The target is a holin protein: MRPELTMILTIMTSVLASSGLWAFLDRRAERKDARTQLLLGIAHNQIMALGTAYLSRGYITIDEYEDLQKYLYSPYSSFGGNGMAEKVMKEVQELPIHFPETRKHYRPEDKHV

The starting design is a 63-residue minibinder: NEEEEEEEEDKKQLKFAISILKALLRQAEKLLKKTDDPKEKKILKQAIKEGKALIKYYEEQLQ

Predicted structure:
């Protein structure tokens, strides 16, 4: 099984099937700090994994940047997340933006002027 | 008001969990498009279906 699939399934299973998250509202456990630290840890891991992958690739798409910023970094920062994830996001903001296959003026049969 | 602050913190944590789930679903949907293996496709489709249902359930708790 691919590493990406394993990572996605592990995180989704941990969040989806977690009795801690299922008890999120019912038990209002005395472990609110632990839940926050878990969410921060998951978000941090995802920001680092995706961000360093984009940095290694050397470019990012608008869709990828919006997903990373809106769904991961913004709430991570709001909960007090900082450190290396913040640095990675600043570097990602400097990446060239690529538009996949929607270049309407260029044909792929090696004509380029 | 201690009870009001506790409820608002619970909702913030729930919103954070929902946001992480949405990010994971978008990555899973991208992987589904890349995957040719029928077994991996079946696993991904089921995980996406369950993740969407969980997001809907958590969003209802915010109301």
């Amino acid at each position: 099984m691919r590493p990406e699939l394993t990572m996605i399934l592990t995180i989704m299973t941990s969040v989806l099937a977690s009795s801690g998250l299922w008890a999120f509202l019912d038990r209002r456990a005395e472990r609110k700090d632990a839940r926050t630290q878990l969410l921060l840890g998951i978000a941090h891991n995802q920001i680092m994994a995706l961000g360093t992958a984009y940095l290694s690739r050397g470019y990012i798409t608008i869709d990828e940047y919006e997903d990373l910023q809106k769904y991961l970094y913004s709430p991570y920062s709001s909960f007090g997340g900082n450190g290396m994830a913040e640095k990675v996001m600043k570097e990602v903001q400097e990446l060239p933006i690529h538009f996949p296959e929607t270049r309407k003026h260029y044909r792929p049969e090696d004509k380029h002027v | 008001n201690e009870e009001e602050e506790e409820e608002e913190e619970d909702k913030k944590q729930l919103k954070f969990a929902i946001s992480i789930l949405k990010a994971l679903l978008r990555q899973a949907e991208k992987l589904l498009k890349k995957t040719d293996d029928p077994k991996e496709k079946k696993i991904l489709k089921q995980a996406i279906k369950e993740g969407k249902a969980l997001i809907k359930y958590y969003e209802e708790q915010l109301q």

The site is largely helical. A hydrophobic patch that includes target Leu39, Ile42, Ala43, Tyr71 and Phe79 is flanked by basic Lys32 and Arg35 and acidic Asp63 and Asp67. The binder's first helix makes most of the contacts, with a few from its second.

Every structure and binding outcome described here is a computational prediction rather than a measurement. Each design makes changes to the baseline, meaning the best binder so far.

Does A17Y, at a binder alanine that only grazes target Leu39, cost anything in binding? Yes, predicted binding drops, and the starting design remains the baseline. No reliable bound arrangement emerges, so it is only an inference that tyrosine is too bulky here.

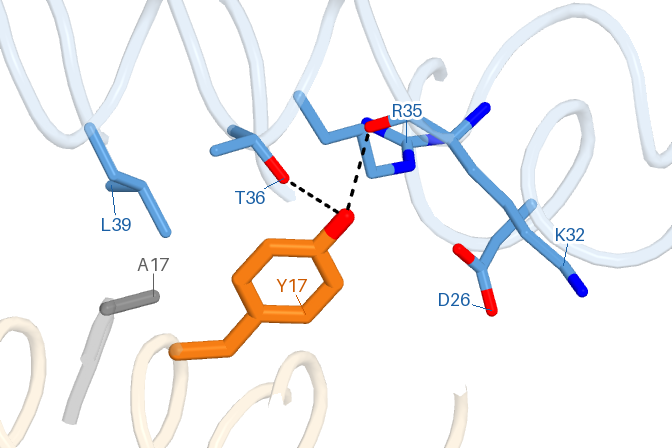
A17Y is shown near target Arg35, Thr36 and Leu39, with the old side chain gray, the new one orange and target residues blue. Dashes in these pictures mark polar contacts in a single prediction; the text counts only contacts that most of the models share.

Could E9M+I20A+Q27Y+K30H give a tighter hold? Binder Glu9 brushes target Phe79, Ile20 rests against target Leu39, Ile42 and Ala43, Gln27 meets target Leu50, and Lys30 pairs with target Asp63 and Asp67. No, the modelled hold is looser and the changes are dropped. The binder's placement is uncertain, but lost hydrophobic bulk and positive charge could both contribute.

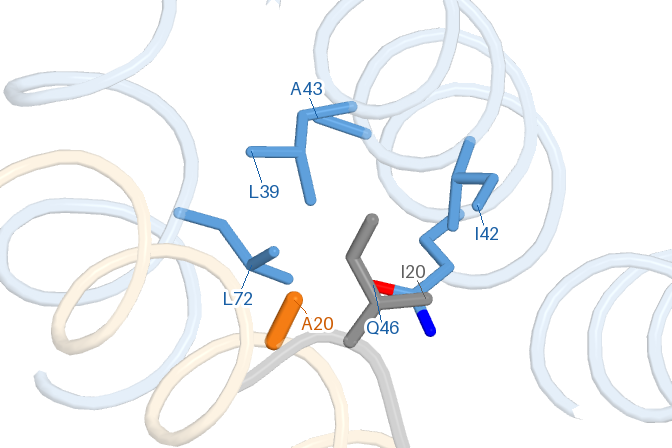
I20A is shown beside target Leu39, Ile42 and Ala43.

Is it true that E6D+Q13L+K15R+L24V would impair recognition? Binder Glu6 pairs with target Lys32, Gln13 hydrogen-bonds to target Arg35, Thr36 and the Lys32 backbone, Lys15 has no lasting partner, and Leu24 touches target Ile11, Met12 and Gln46. True, predicted recognition suffers, and the baseline stands. The new contacts cannot be trusted, though leucine's inability to form glutamine's side-chain hydrogen bonds is one possible cause.

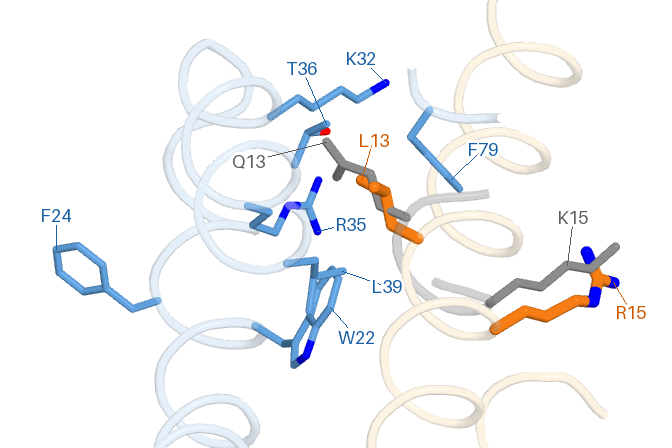
Q13L and K15R are shown with target Lys32, Arg35 and Thr36.

Does binding survive L24Q+L31E, given that binder Leu24 lies against target Ile11, Met12 and Gln46, and Leu31 against target Glu4 and Leu5? Yes, it is predicted to improve, and this becomes the baseline. Gln24 touches target Met12, Val15 and Gln46, while Glu31 forms a salt bridge with target Arg2. Polar side chains may better suit these partly polar surroundings, though neither change is tested alone.

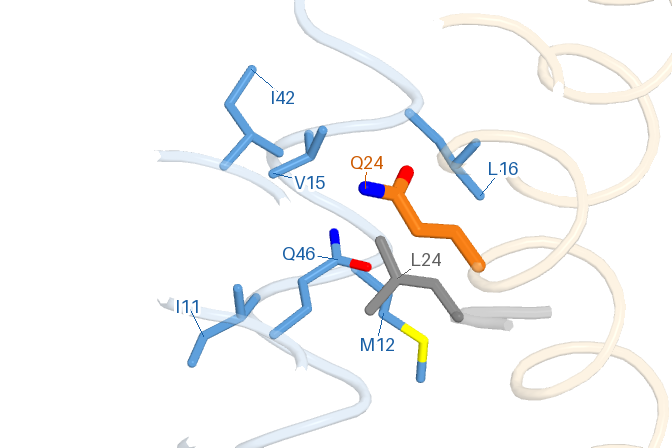
L24Q is shown among target Ile11, Met12, Val15 and Gln46.

Is there a cost to I20M+E50L, where binder Ile20 sits on target Leu39, Ile42 and Ala43 and second-helix Glu50 just reaches target Leu16? Yes, computed binding falls sharply, and neither change is kept. There is no dependable model of the complex, but the longer, more flexible methionine may fit the patch poorly.

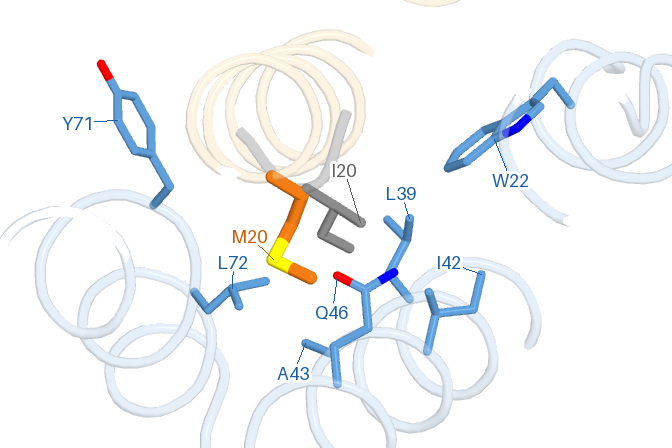
I20M is laid onto the earlier design's pose, near target Leu39, Ile42 and Ala43.

Could I20V+A23P tighten the hold, with binder Ile20 on that same patch and Ala23 against target Tyr71 and Leu72? No, the expected hold is far looser, so the baseline stays. The binder finds no clear position. Proline tends to disrupt a helix and is a likely culprit, although valine also removes some packing surface.

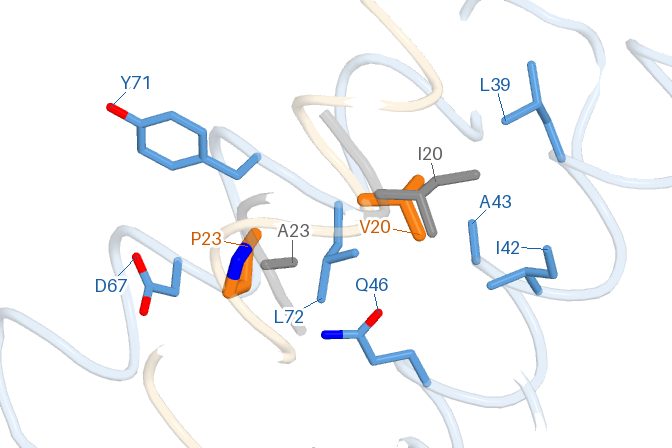
I20V and A23P are shown with target Ile42, Ala43, Tyr71 and Leu72.

Would K12F+Q24L+K34E+Y58W impair recognition? Binder Lys12 leans on target Phe79, Gln24 meets target Met12, Val15 and Gln46, Lys34 skims target Arg2, and Tyr58 touches target Trp22. Yes, predicted recognition is much worse, and the set is discarded. With no credible complex to inspect, the loss cannot be traced to any one change.

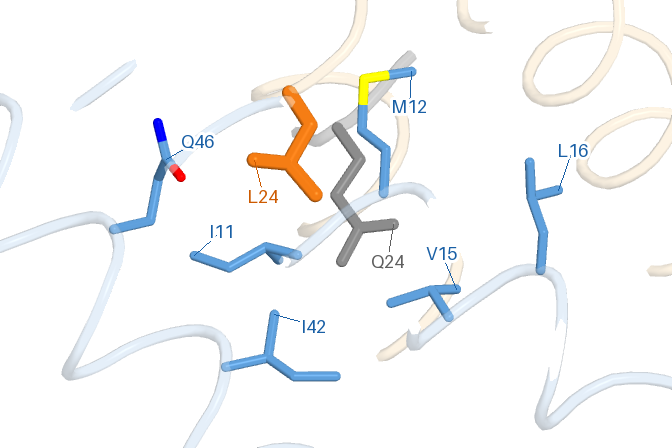
Q24L is shown beside target Met12, Val15 and Gln46.

Does binding come through K12Y+Q13Y+Q27Y+K30D intact? Binder Lys12 touches target Phe79, Gln13 hydrogen-bonds to target Lys32, Arg35 and Thr36, Gln27 meets target Leu50, and Lys30 pairs with target Asp67. No, modelled binding weakens greatly, and the baseline is unchanged. The geometry is unresolved, but Asp30 would plausibly repel the target's acidic patch, and the tyrosines may crowd the interface.

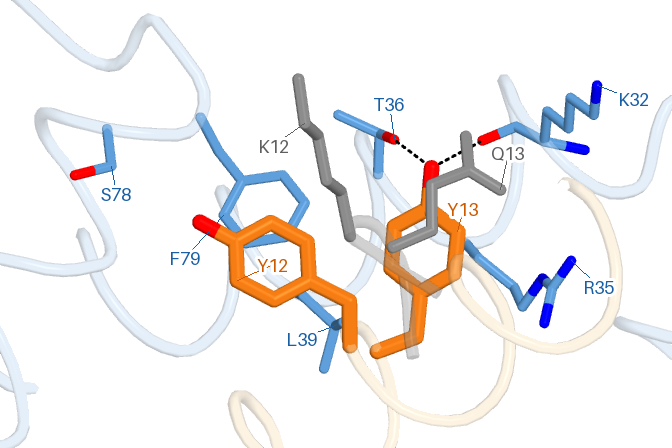
Q13Y and K12Y are shown near target Arg35, Thr36 and Phe79.

Does A17L+I43M cost any binding, when binder Ala17 scarcely reaches target Trp22 and Leu39, and second-helix Ile43 has no consistent contact? No, it gains predicted binding, and both changes carry forward. Leu17 packs against target Trp22 and Leu39, Met43 reaches target Leu9, and binder Glu40 gains a salt bridge to target Arg2. Either new side chain may help by filling spare hydrophobic space.

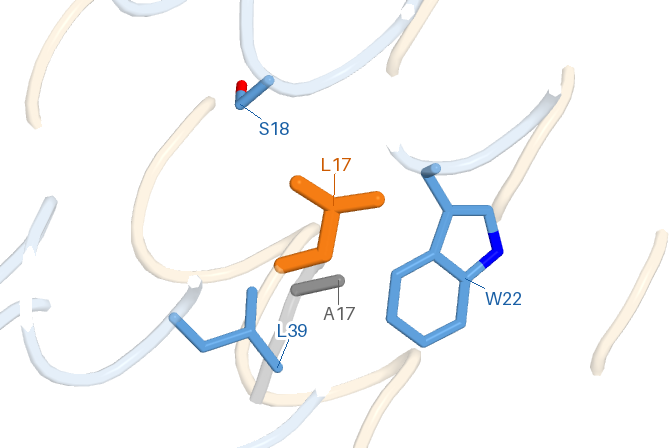
A17L is shown with target Ser18, Trp22 and Leu39.

Could K30R give a tighter hold, where binder Lys30 forms salt bridges with target Asp63 and Asp67? Yes, the computed hold is tighter, and Arg30 joins the baseline. It keeps both bridges and also lies against target Glu64. Elsewhere, binder Gln27 gains a hydrogen bond to target Tyr54, while Arg26 loses its bridge to target Asp63. Arginine's broader charged group probably spans this acidic cluster better.

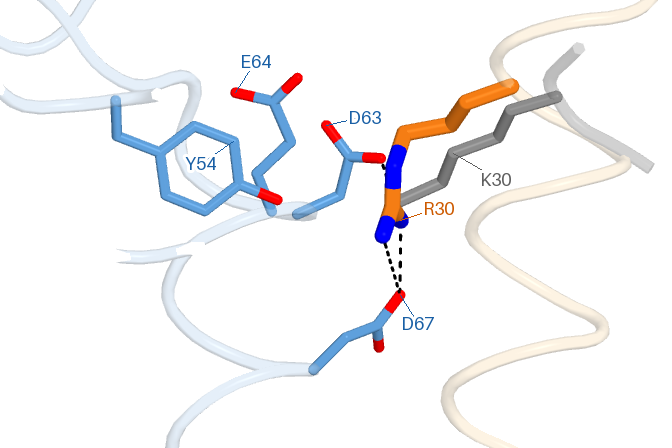
K30R is shown with target Tyr54, Asp63, Glu64 and Asp67.

Is it true that D10R+L17Q+S19T+E31D would harm recognition? Binder Asp10 and Glu31 pair with target Arg35 and Arg2 respectively, Leu17 touches target Leu39, and Ser19 hydrogen-bonds to the backbone of target Tyr71. True, the predicted harm is large, and none is retained. No convincing pose remains. Placing arginine opposite arginine and making a hydrophobic contact polar are both plausible causes.

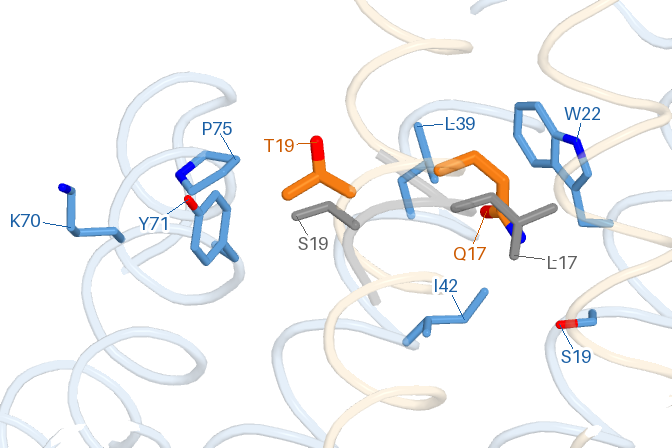
L17Q and S19T are shown near target Trp22, Leu39 and Tyr71.

Does binding survive D10E+Q27N+A28D+G51L? Binder Asp10 pairs with target Arg35, Gln27 touches target Ile8 and Leu50 and hydrogen-bonds to Tyr54, Ala28 grazes target Met12, and Gly51 has no regular partner. Yes, predicted binding improves, making this the baseline. The pose shifts: Glu10 keeps the salt bridge, Asn27 stays on target Leu50, and Asp28 and Leu51 both meet target Thr10, the aspartate with a hydrogen bond. Binder Leu17 and Leu21 also reach target Ala17. The gain may reflect this new seating as a whole.

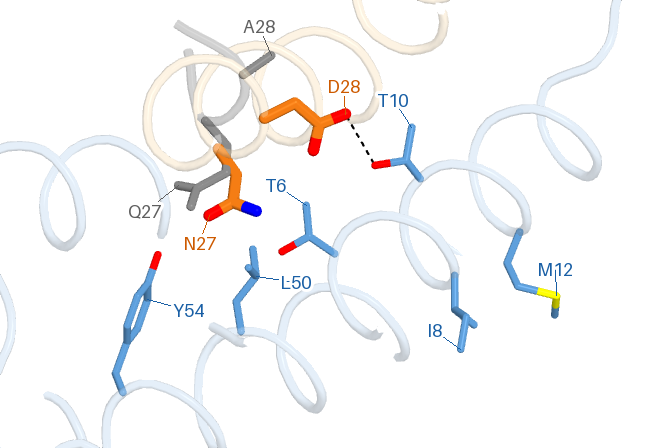
Q27N and A28D are shown with target Thr10, Met12, Leu50 and Tyr54.

Does R26T cost anything, given that binder Arg26 lies along target Tyr71 and forms a salt bridge with Asp67? No, computed binding holds about level, and the baseline keeps arginine. Thr26 hydrogen-bonds to target Asp67, which may compensate for the lost bridge.

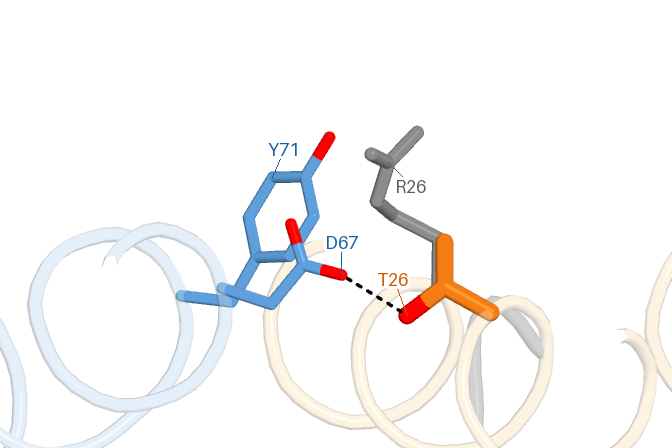
R26T is shown beside target Asp67 and Tyr71.

Could E9F+Q24G strengthen the hold? Binder Glu9 brushes target Thr36 and Phe79, while Gln24 now touches target Leu9 and hydrogen-bonds to Thr10, Thr13 and Gln46. No, the modelled hold stays similar, and the pair is not adopted. Phe9 settles against target Phe79, and Gly24 hardly reaches target Gln46. Either the aromatic contact offsets the lost hydrogen bonds, or those bonds contribute little.

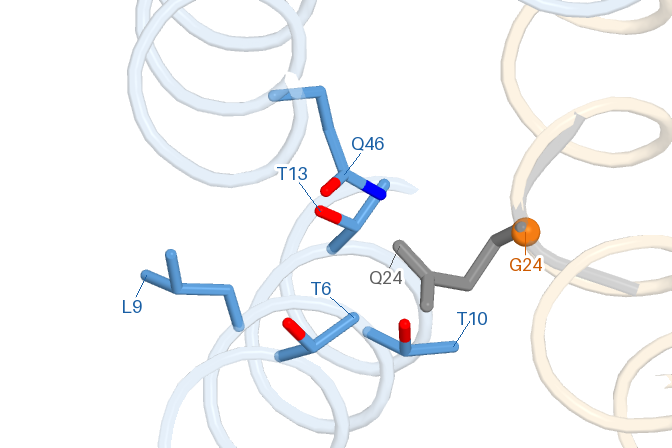
Q24G is shown near target Thr10, Thr13 and Gln46.

Would A23E, at the binder alanine tucked against target Tyr71 and Leu72, impair recognition? Yes, predicted recognition declines, so alanine stays. Glu23 keeps those neighbours and adds target Leu50 and Asp67, but this brings two negative charges together. Repulsion probably outweighs the extra packing, and binder Ile20 and Gln24 also lose hydrogen bonding to the target.

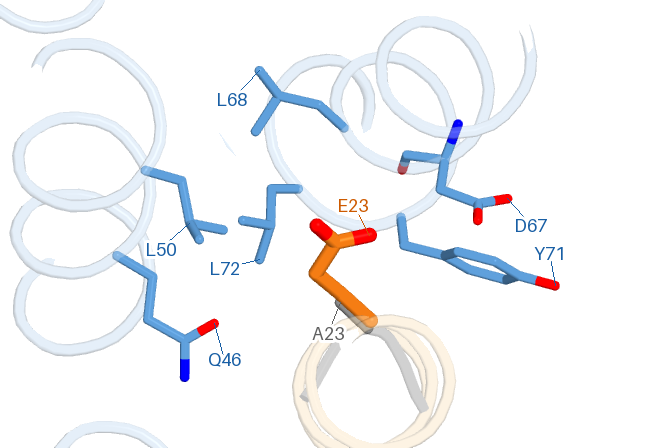
A23E is shown among target Leu50, Asp67, Tyr71 and Leu72.

Does binding stay intact with E9T+Q24L, where binder Glu9 skims target Thr36 and Phe79, and Gln24 hydrogen-bonds to target Thr10, Thr13 and Gln46? No, it is predicted to weaken, and the baseline stands. Thr9 makes no lasting contact, and Leu24 rests on target Leu9, Met12 and Thr13. Glycine also lacks glutamine's hydrogen bonds, so their loss is an incomplete explanation; leucine's shape or the difference at position 9 may matter.

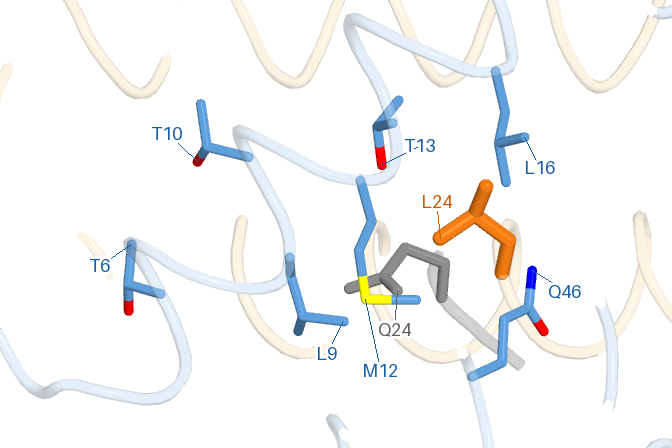
Q24L is shown with target Leu9, Thr10, Met12, Thr13 and Gln46.

Does L17R+Y58F carry a cost? Binder Leu17 packs against target Ala17, Trp22 and Leu39, while Tyr58 touches target Trp22 and hydrogen-bonds to the backbone of target Ala17, Ser18 and Ser19. Yes, much of the predicted binding is lost, and both changes are dropped. Arg17 bonds to the backbone of target Ala17 and Ser18, which Phe58, lacking a hydroxyl, only grazes. Losing tyrosine's bonds and putting a charge against target Trp22 and Leu39 could each hurt.

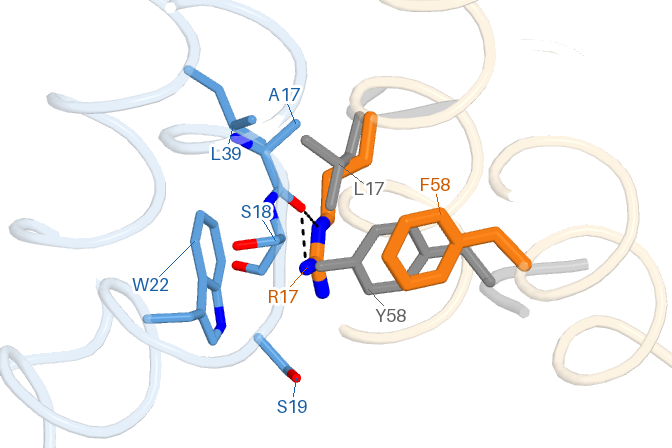
L17R and Y58F are shown with target Ala17, Ser18, Ser19, Trp22 and Leu39.

Could K12R+Q24V give a firmer hold, with binder Lys12 on target Phe79 and Gln24 bonded to target Thr10, Thr13 and Gln46? No, the expected hold is about the same, and the baseline is kept. Arg12 still touches target Phe79, and Val24 fits against target Thr10 and Thr13, again suggesting that hydrogen bonds from this position are dispensable.

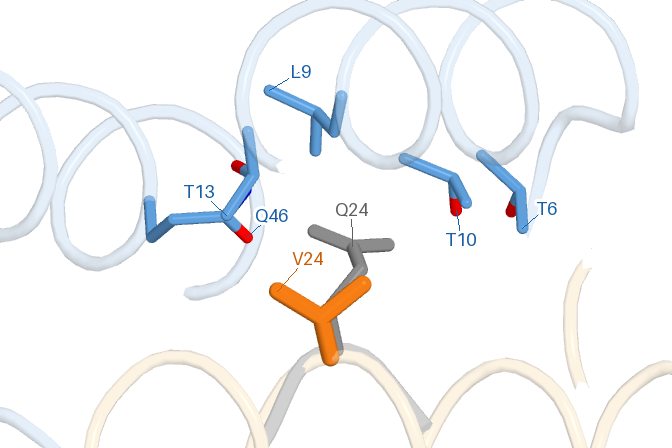
Q24V is shown beside target Thr10, Thr13 and Gln46.

Is it true that F16D+M43I would impair recognition? Binder Phe16 nestles among target Leu39, Ala43, Pro75, Tyr76 and Phe79, and Met43 touches target Met7. True, computed recognition is far poorer, and the pair is rejected. The binder cannot be placed reliably. Swapping an aromatic ring for a charge in a hydrophobic pocket is the likelier cause, though it is not tested alone.

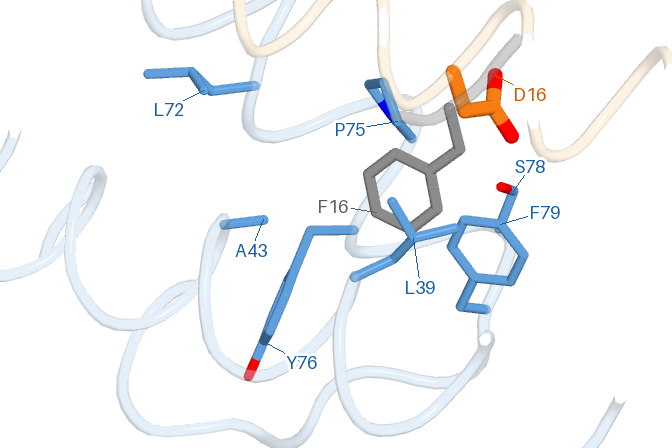
F16D is shown among target Leu39, Ala43, Pro75, Tyr76 and Phe79.

Which design comes out best overall? It is the one carrying D10E+A17L+L24Q+Q27N+A28D+K30R+L31E+I43M+G51L, which has a confidently modelled interface and is predicted to bind far better than the start.

Its sequence is: NEEEEEEEEEKKQLKFLISILKAQLRNDERELKKTDDPKEKKMLKQAIKELKALIKYYEEQLQ

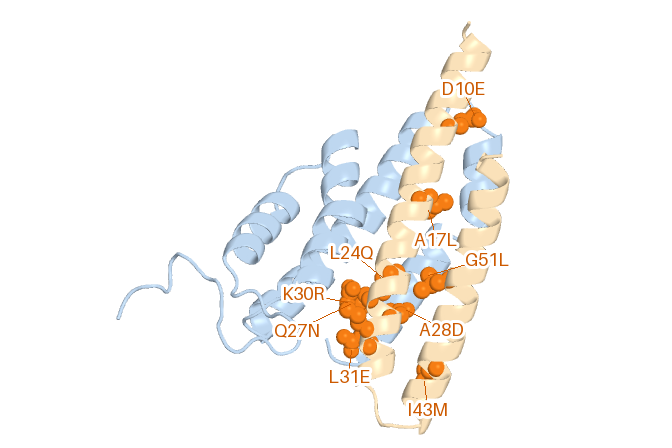
The whole final complex is shown with the target pale blue, the binder pale orange and the side chains that differ from the start as orange spheres.

What does this target want from a binder? The predictions favor an unbroken first helix with a hydrophobic centre: aromatic Phe16, aliphatic Leu17 and Ile20, and small Ala23, facing the target surface around Trp22, Leu39, Ala43, Leu72 and Phe79. On one side, they favor an acid at binder position 10 for target Arg35, with binder Gln13 supplying hydrogen bonds nearby. On the other, they favor arginine over lysine at binder position 30 for target Asp63, Glu64 and Asp67.

The favored design also places binder Asp28 and Leu51 on target Thr10, Met43 on target Met7, and Tyr58 against the target backbone around Ser18. Like most of these preferences, those rest on changes made in groups. Binder position 26 tolerates threonine, and position 24 accepts glutamine, valine or glycine in the combinations tried, while designs restoring leucine there fare worse.

The predictions argue against tyrosine at binder position 17 and glutamate at 23. With less certainty about the individual causes, they also disfavor charges at 16 or 17, proline at 23, replacing Gln13, Ile20 or Tyr58, and reversing the charge at 10 or 30.